Reshaping a nanobody against a putative pre-16S rRNA nuclease

The nanobody covers an exposed strand edge and the neighbouring helices and loop of a putative pre-16S rRNA nuclease from Candidatus Woesebacteria. This surface mixes hydrophobic side chains with charged ones, many of them lysines. All structures and binding changes described here come from computer prediction, not laboratory measurement.

Target: MKILGVDYGRKKIGLALAEGPLAEPFLVVRGKSPEELKRKVAQIVEKEAIDKIVMGISEGEMAKETKIFGESLKRKLNIPLEFFDETLTSQDATHLSILAGVKRQKRKSFEDAYAASLMLQSYLERSQNV

Starting nanobody: QVQLQESGGGLVQAGGSLRLSCAASGNIGGIFIMGWYRQAPGKERELVASITSNGITAYADSVKGRFTISRDNAKNTVYLQMNSLKPEDTAVYYCAALLIEPEDGDPDIERISYYWGQGTQVTVSS

Residues are numbered sequentially along each chain, not by an antibody scheme. Each round makes several swaps in the working design, the best binder so far, and is compared with it.

Round 1. With I56F in CDR2 and R111G in CDR3, computed binding goes down sharply. The binder's Ile56 had rested against target Gly101, and its Arg111 against target Leu27. The model cannot place the variant reliably, so its contacts are unknown. A bulkier ring might crowd the first site, while glycine might loosen CDR3.

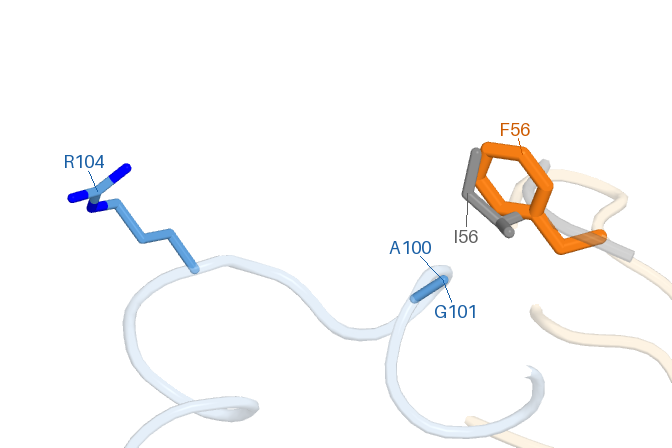
The I56F swap near target Ala100, Gly101 and Arg104, with the old side chain in gray, the new one in orange and target residues in blue. Only one of the repeated predictions is pictured each time, with dashes for its possible hydrogen bonds; the text counts only contacts that most of the models share.

Round 2. F32Y in CDR1 and D108V in CDR3 leave the nanobody much less likely to bind, by the model. Binder Phe32 had leaned on target Phe110, while binder Asp108 shared a backbone hydrogen bond with target Arg30 and a salt bridge with target Lys40. No dependable pose emerges. The added hydroxyl or the branched, nonpolar valine could be responsible.

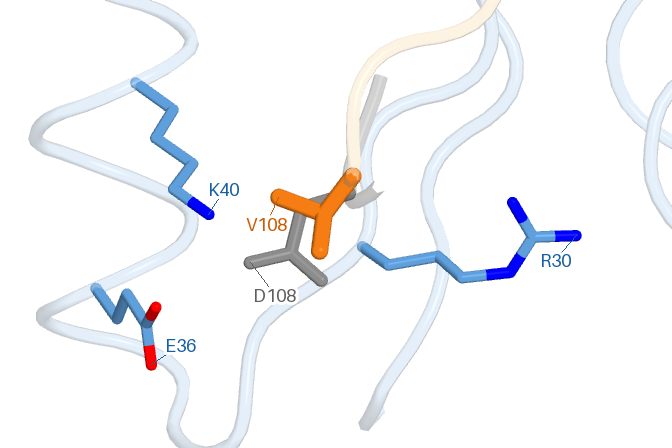
Binder swap D108V beside target Arg30, Glu36 and Lys40.

Round 3. I33W in CDR1 and I109W in CDR3 leave computed binding about level. Binder Trp33 meets target Ile98, which isoleucine only grazed. Binder Trp109 keeps target Leu27 and reaches Val29, Lys40 and Ile44. However, the binder's Asp104 loses its salt bridge to target Lys47, and its Arg111 leaves target Leu27. Gains and losses may cancel, and neither swap is kept.

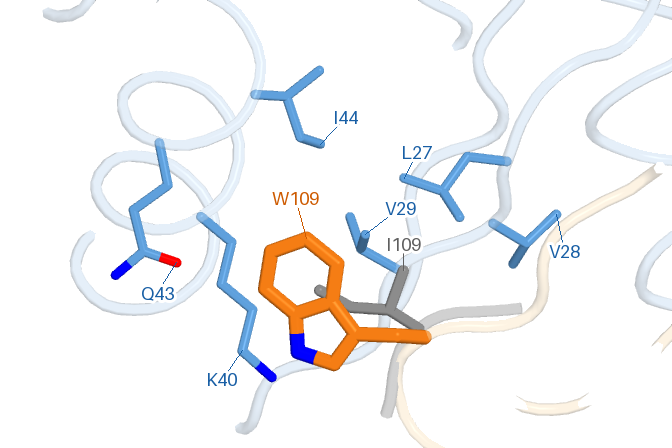
Binder swap I109W among target Leu27, Val29, Lys40 and Ile44.

Round 4. After S53P and N54Y, both in CDR2, the nanobody is about as likely to bind, by the model. Its Ser53 had hydrogen-bonded to target Gln105, and its Asn54 lay against the same residue. Proline makes no lasting contact, but tyrosine settles against target Gly101 and Val102, perhaps compensating for the lost bond. The working design stands.

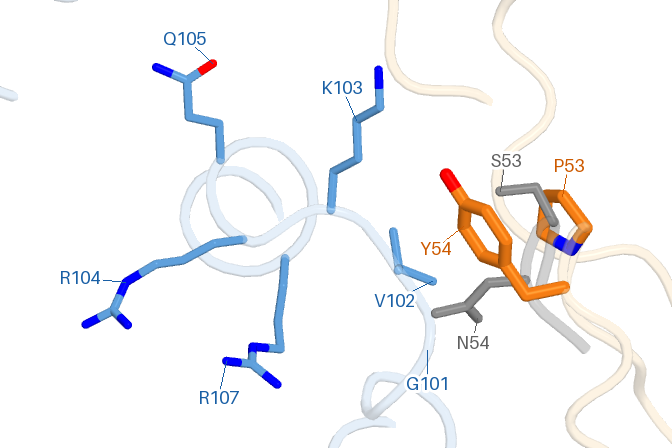
Binder swaps S53P and N54Y near target Gly101, Val102 and Gln105.

Round 5. Pairing I33L with D108N brings no real change in computed binding. Binder residue 33 goes from a marginal contact to nothing consistent. Binder Asn108 keeps the backbone bond to target Arg30, giving up both the attraction to target Lys40 and the repulsion from target Glu36. The charge here therefore seems dispensable, perhaps because those effects offset each other. Neither swap is adopted.

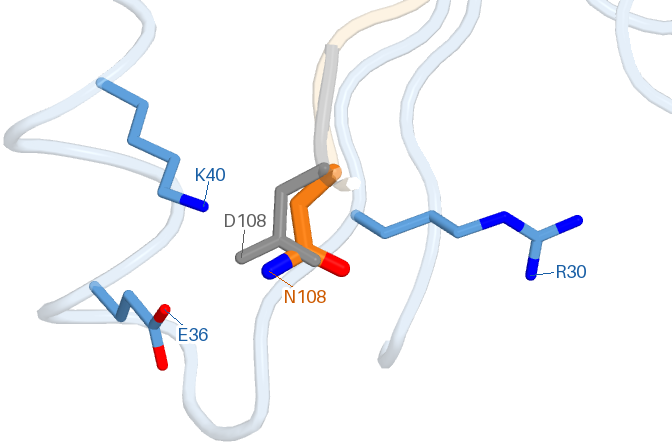
Binder swap D108N with target Arg30, Glu36 and Lys40.

Round 6. The swaps T52W in CDR2 and L98D in CDR3 send computed binding far down. Binder Thr52 had fitted against target Gly101 and Gln105, and binder Leu98 against target Phe110. There is no trustworthy pose to inspect. Tryptophan may be too large, and aspartate is a poor partner for an aromatic face.

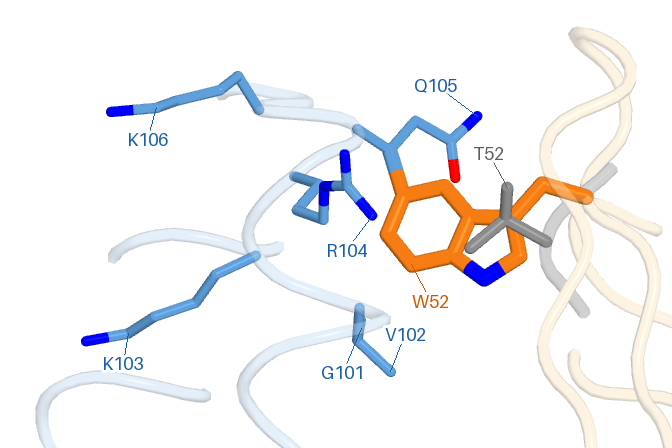
Binder swap T52W beside the target segment from Gly101 to Lys106.

Round 7. With S53D in CDR2 and I100M in CDR3, computed binding goes up. Binder residue 53 trades its hydrogen bond to target Gln105 for a salt bridge with target Lys106. Binder residue 100 moves from target Phe110 to that same lysine. An acid for the lysine's charged tip and a flexible methionine for its hydrocarbon stem plausibly work together. Both enter the working design.

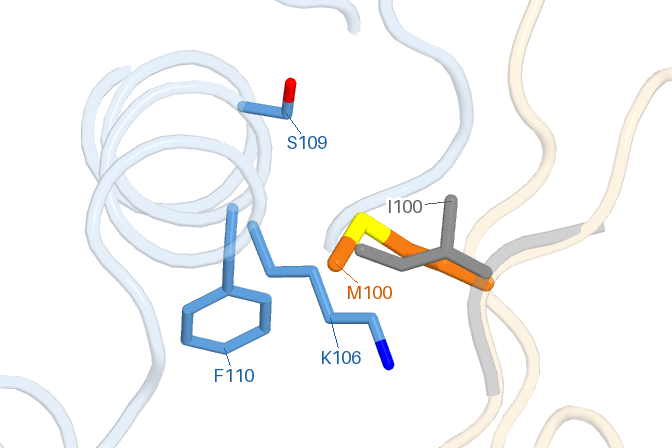
Binder swap I100M near target Lys106, Ser109 and Phe110.

Round 8. A58M in CDR2 and D104S in CDR3 make the nanobody less likely to bind, by the model. Its Ala58 had only brushed target Ser97, and the longer methionine finds no stable partner. Serine cannot maintain the salt bridge from binder Asp104 to target Lys47, and the pose moves. Losing an ion pair with little in return may explain the decline.

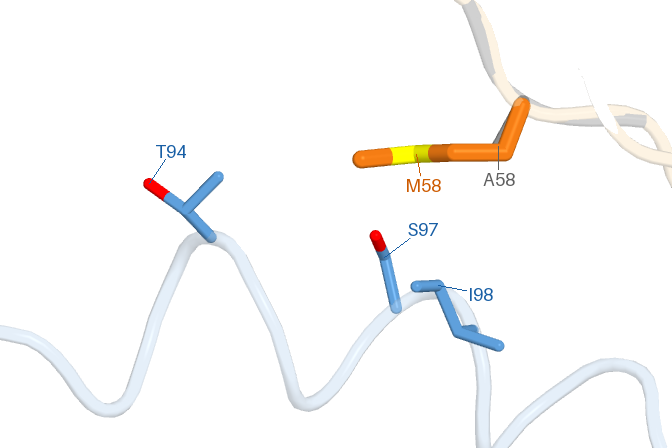
Binder swap A58M near target Thr94, Ser97 and Ile98, with the old binder superimposed on the new pose.

Round 9. When S50T in CDR2 accompanies R111S, computed binding goes down. Binder Thr50 sits more firmly against target Ile98 than serine did, but binder Ser111 only skims target Phe26 and Leu27. Arginine's long side chain had covered Leu27, so shortening it may cost more than threonine's extra methyl group supplies.

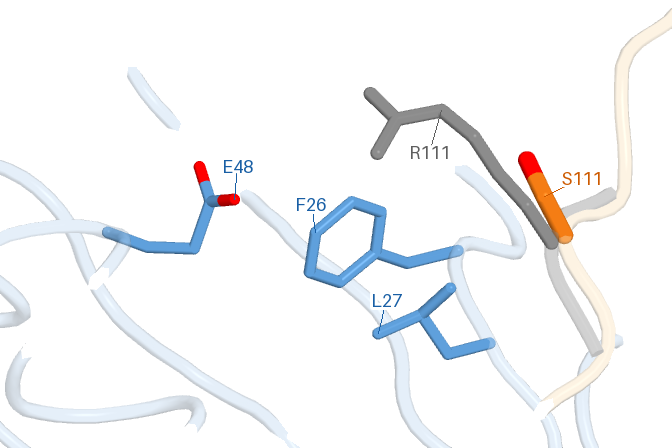
Binder swap R111S beside target Phe26, Leu27 and Glu48.

Round 10. Carrying I56L and R111L, the nanobody is less likely to bind, by the model. Its Leu56 still meets target Gly101, and its Leu111 contacts target Phe26 as well as Leu27. These contacts do not explain the drop. One possibility is that arginine's positive charge matters near target Glu48, although every variant replacing it also carries another swap.

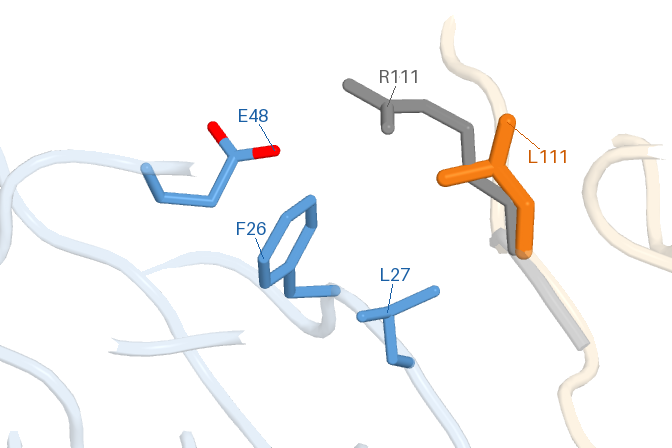
Binder swap R111L beside target Phe26, Leu27 and Glu48.

Round 11. Combining F32P, A58Y and the CDR3 swap E110D makes the nanobody more likely to bind, by the model. The pose changes. Binder Pro32 retains target Phe110 but loses the phenylalanine's contacts with Val102 and Lys106. Binder Tyr58 reaches much farther than alanine, meeting target His95 and Leu118 and hydrogen-bonding to Glu125. Binder Asp110 preserves the backbone bond to target Val28 and the salt bridge to target Arg30. The newly covered surface may help, but no swap can be credited alone. All three carry forward.

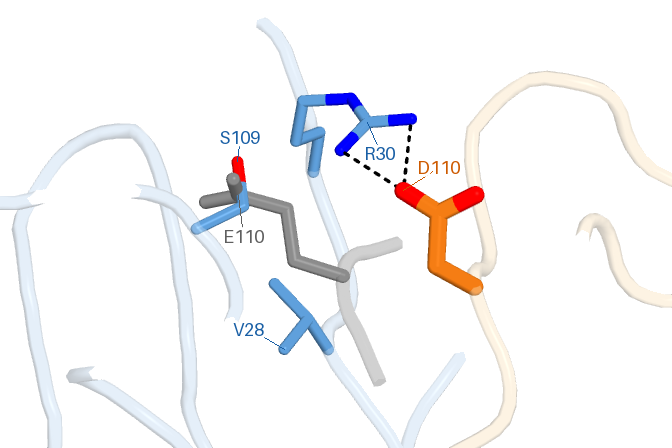
Binder swap E110D with target Val28, Arg30 and Ser109.

Round 12. Computed binding goes down steeply with P32V and N54L. Binder Val32 touches target Phe110, as proline did, but leucine cannot make the hydrogen bond from binder Asn54 to target Gln105. The nanobody also repositions, losing contacts from its Ser50 and Thr52 to target Tyr114 and from its framework Tyr37 to target Leu22. This wider disruption may matter more than either local change.

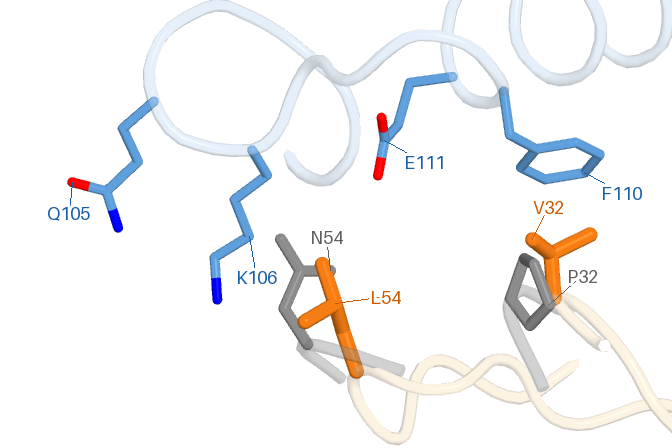
Binder swaps P32V and N54L near target Gln105, Lys106, Phe110 and Glu111.

Round 13. N54L, I56G and the CDR3 swap I112F together leave computed binding roughly unchanged. Binder Leu54 again lacks the bond to target Gln105, so that loss need not be ruinous. Binder Gly56 gives up isoleucine's contacts with target Ile98 and Val102. Binder Phe112 keeps target Pro25, Phe26 and Ala113 and adds Phe110, possibly offsetting the thinner CDR2 interface. None of these is kept.

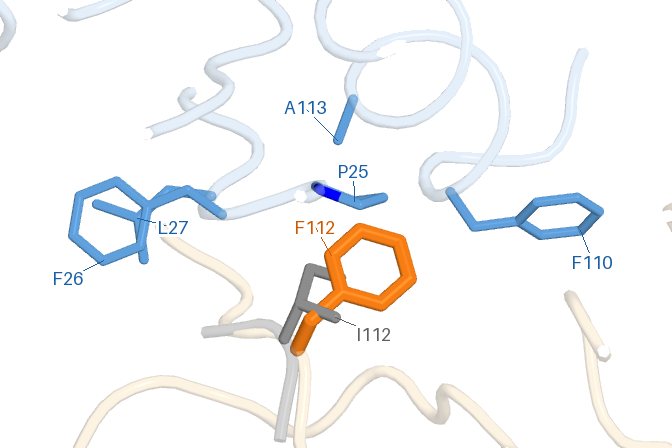
Binder swap I112F among target Pro25, Phe26, Leu27, Phe110 and Ala113.

Round 14. With P32V and I112F together, computed binding goes up. In a shifted pose, binder Val32 contacts target Val102 and Lys106 as well as Phe110. Binder Phe112 spreads from the strand at target Pro25 through Val28 to the helix at Ser109, Phe110 and Ala113. The backbone of binder Gly29 and Ile31 now hydrogen-bonds to target Lys106, while contacts with target Tyr114 fall away. The ring plausibly fills the space between strand and helix better than isoleucine. Both swaps join the working design, though each appeared earlier without a gain, so their context evidently matters.

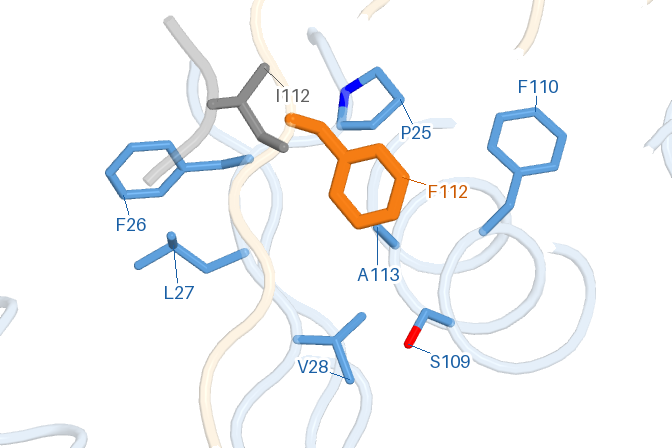
Binder swap I112F between target Pro25 through Val28 and target Ser109, Phe110 and Ala113.

Round 15. I33L, T52A and I56G yield a nanobody that is less likely to bind, by the model. Its residue 33 keeps target Phe110. Its Ala52 still touches target Ile98 and Gly101 but lacks the hydroxyl that bonded to the Gly101 backbone, and its Gly56 largely loses touch with target Ser97 and Gly101. Binder Ile31 also loses its bond to target Lys106. Trimming CDR2 may loosen the fit here.

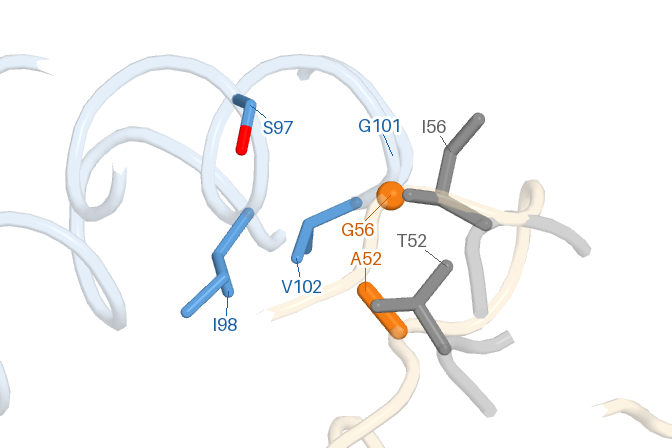
Binder swaps T52A and I56G near target Ser97, Ile98, Gly101 and Val102.

Round 16. Under T52W, I109M and D110W, computed binding goes down a long way. Binder Trp52 reaches target Val102, Phe110 and Tyr114 but forfeits the hydrogen bond to Gly101. Binder Met109 adds target Ile44 to its contacts. Binder Trp110 keeps the backbone pairing with target Val28 but loses the Arg30 salt bridge and Ser109 hydrogen bond, and CDR1's backbone releases target Lys106. Extra hydrophobic contact apparently cannot replace these polar links.

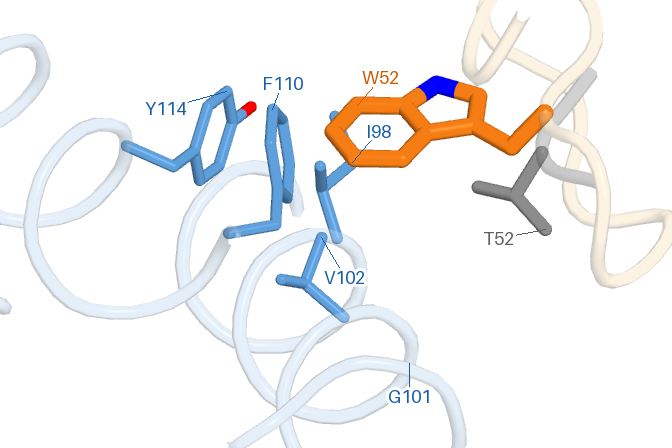
Binder swap T52W among target Ile98, Gly101, Val102, Phe110 and Tyr114.

Round 17. With G30K in CDR1 and T52A, the nanobody is far less likely to bind, by the model. Its residue 30 remains only loosely in touch with target Lys106, but now brings a like charge near it. Binder Ala52 loses target Ile98 and the hydrogen bond to Gly101, while binder Val32 leaves target Phe110. The missing hydroxyl, charge repulsion or loss of glycine's flexibility could each contribute.

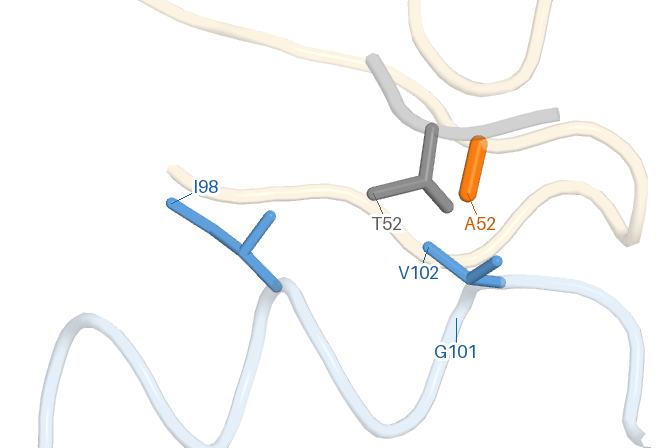
Binder swap T52A near target Ile98, Gly101 and Val102.

Round 18. D53V and F112I take computed binding down heavily. Binder Asp53 had formed a salt bridge with target Lys106 and a hydrogen bond to the target Lys103 backbone, and valine's side chain can do neither. Isoleucine also removes the binder ring that spanned strand and helix. The model finds no convincing pose, so weakening both regions at once is only an inferred cause.

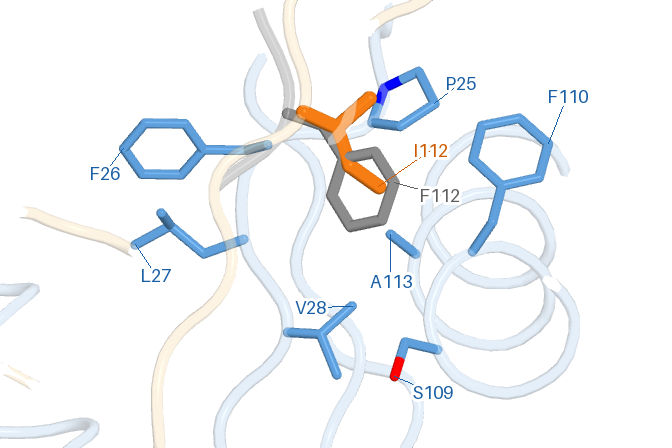
Binder swap F112I near target Pro25, Phe26, Val28, Phe110 and Ala113.

The best design is the one from round 14, which differs from the start by F32V, S53D, A58Y, I100M, E110D and I112F. By the model, it is far more likely to bind than the starting nanobody, although its predicted interface is only moderately certain.

Final nanobody: QVQLQESGGGLVQAGGSLRLSCAASGNIGGIVIMGWYRQAPGKERELVASITDNGITYYADSVKGRFTISRDNAKNTVYLQMNSLKPEDTAVYYCAALLMEPEDGDPDIDRFSYYWGQGTQVTVSS

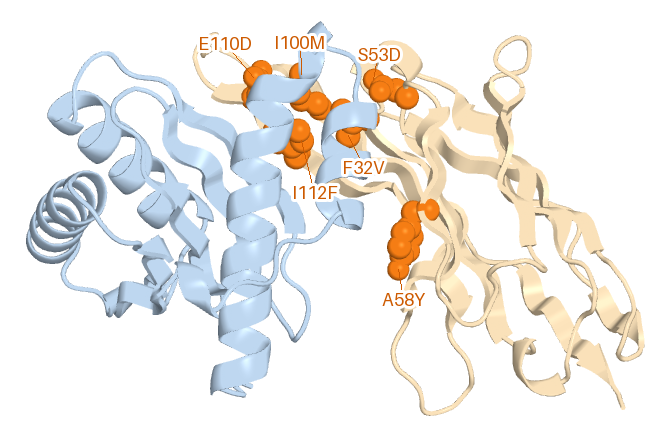
The whole final complex, with the target in pale blue, the binder in pale orange and side chains that differ from the start as orange spheres.

The predictions favor a CDR3 that pairs with the target's strand, with backbone hydrogen bonds from binder residues 108, 110 and 112 to target Arg30, Val28 and Phe26. Along this stretch they favor an acid at binder position 110 for target Arg30, a hydrophobic residue at 109, and phenylalanine at 112 between strand and helix. Arginine at 111 seems worth keeping, since it covers target Leu27 and ends up in a salt bridge with target Glu48.

Around target Lys106, the favored binder offers aspartate at 53, methionine at 100 and the CDR1 backbone, with valine at 32 against target Phe110. Threonine at binder position 52 supplies a small hydrogen-bonding side chain for target Gly101, while isoleucine at 56 and tyrosine at 58 cover the adjoining helix.

The predictions argue against tryptophan or alanine at binder position 52, replacing Arg111, putting hydrophobic residues in place of the acids at 53 and 110, and adding positive charge near target Lys106. Because swaps always came in groups, these preferences describe combinations more securely than single residues.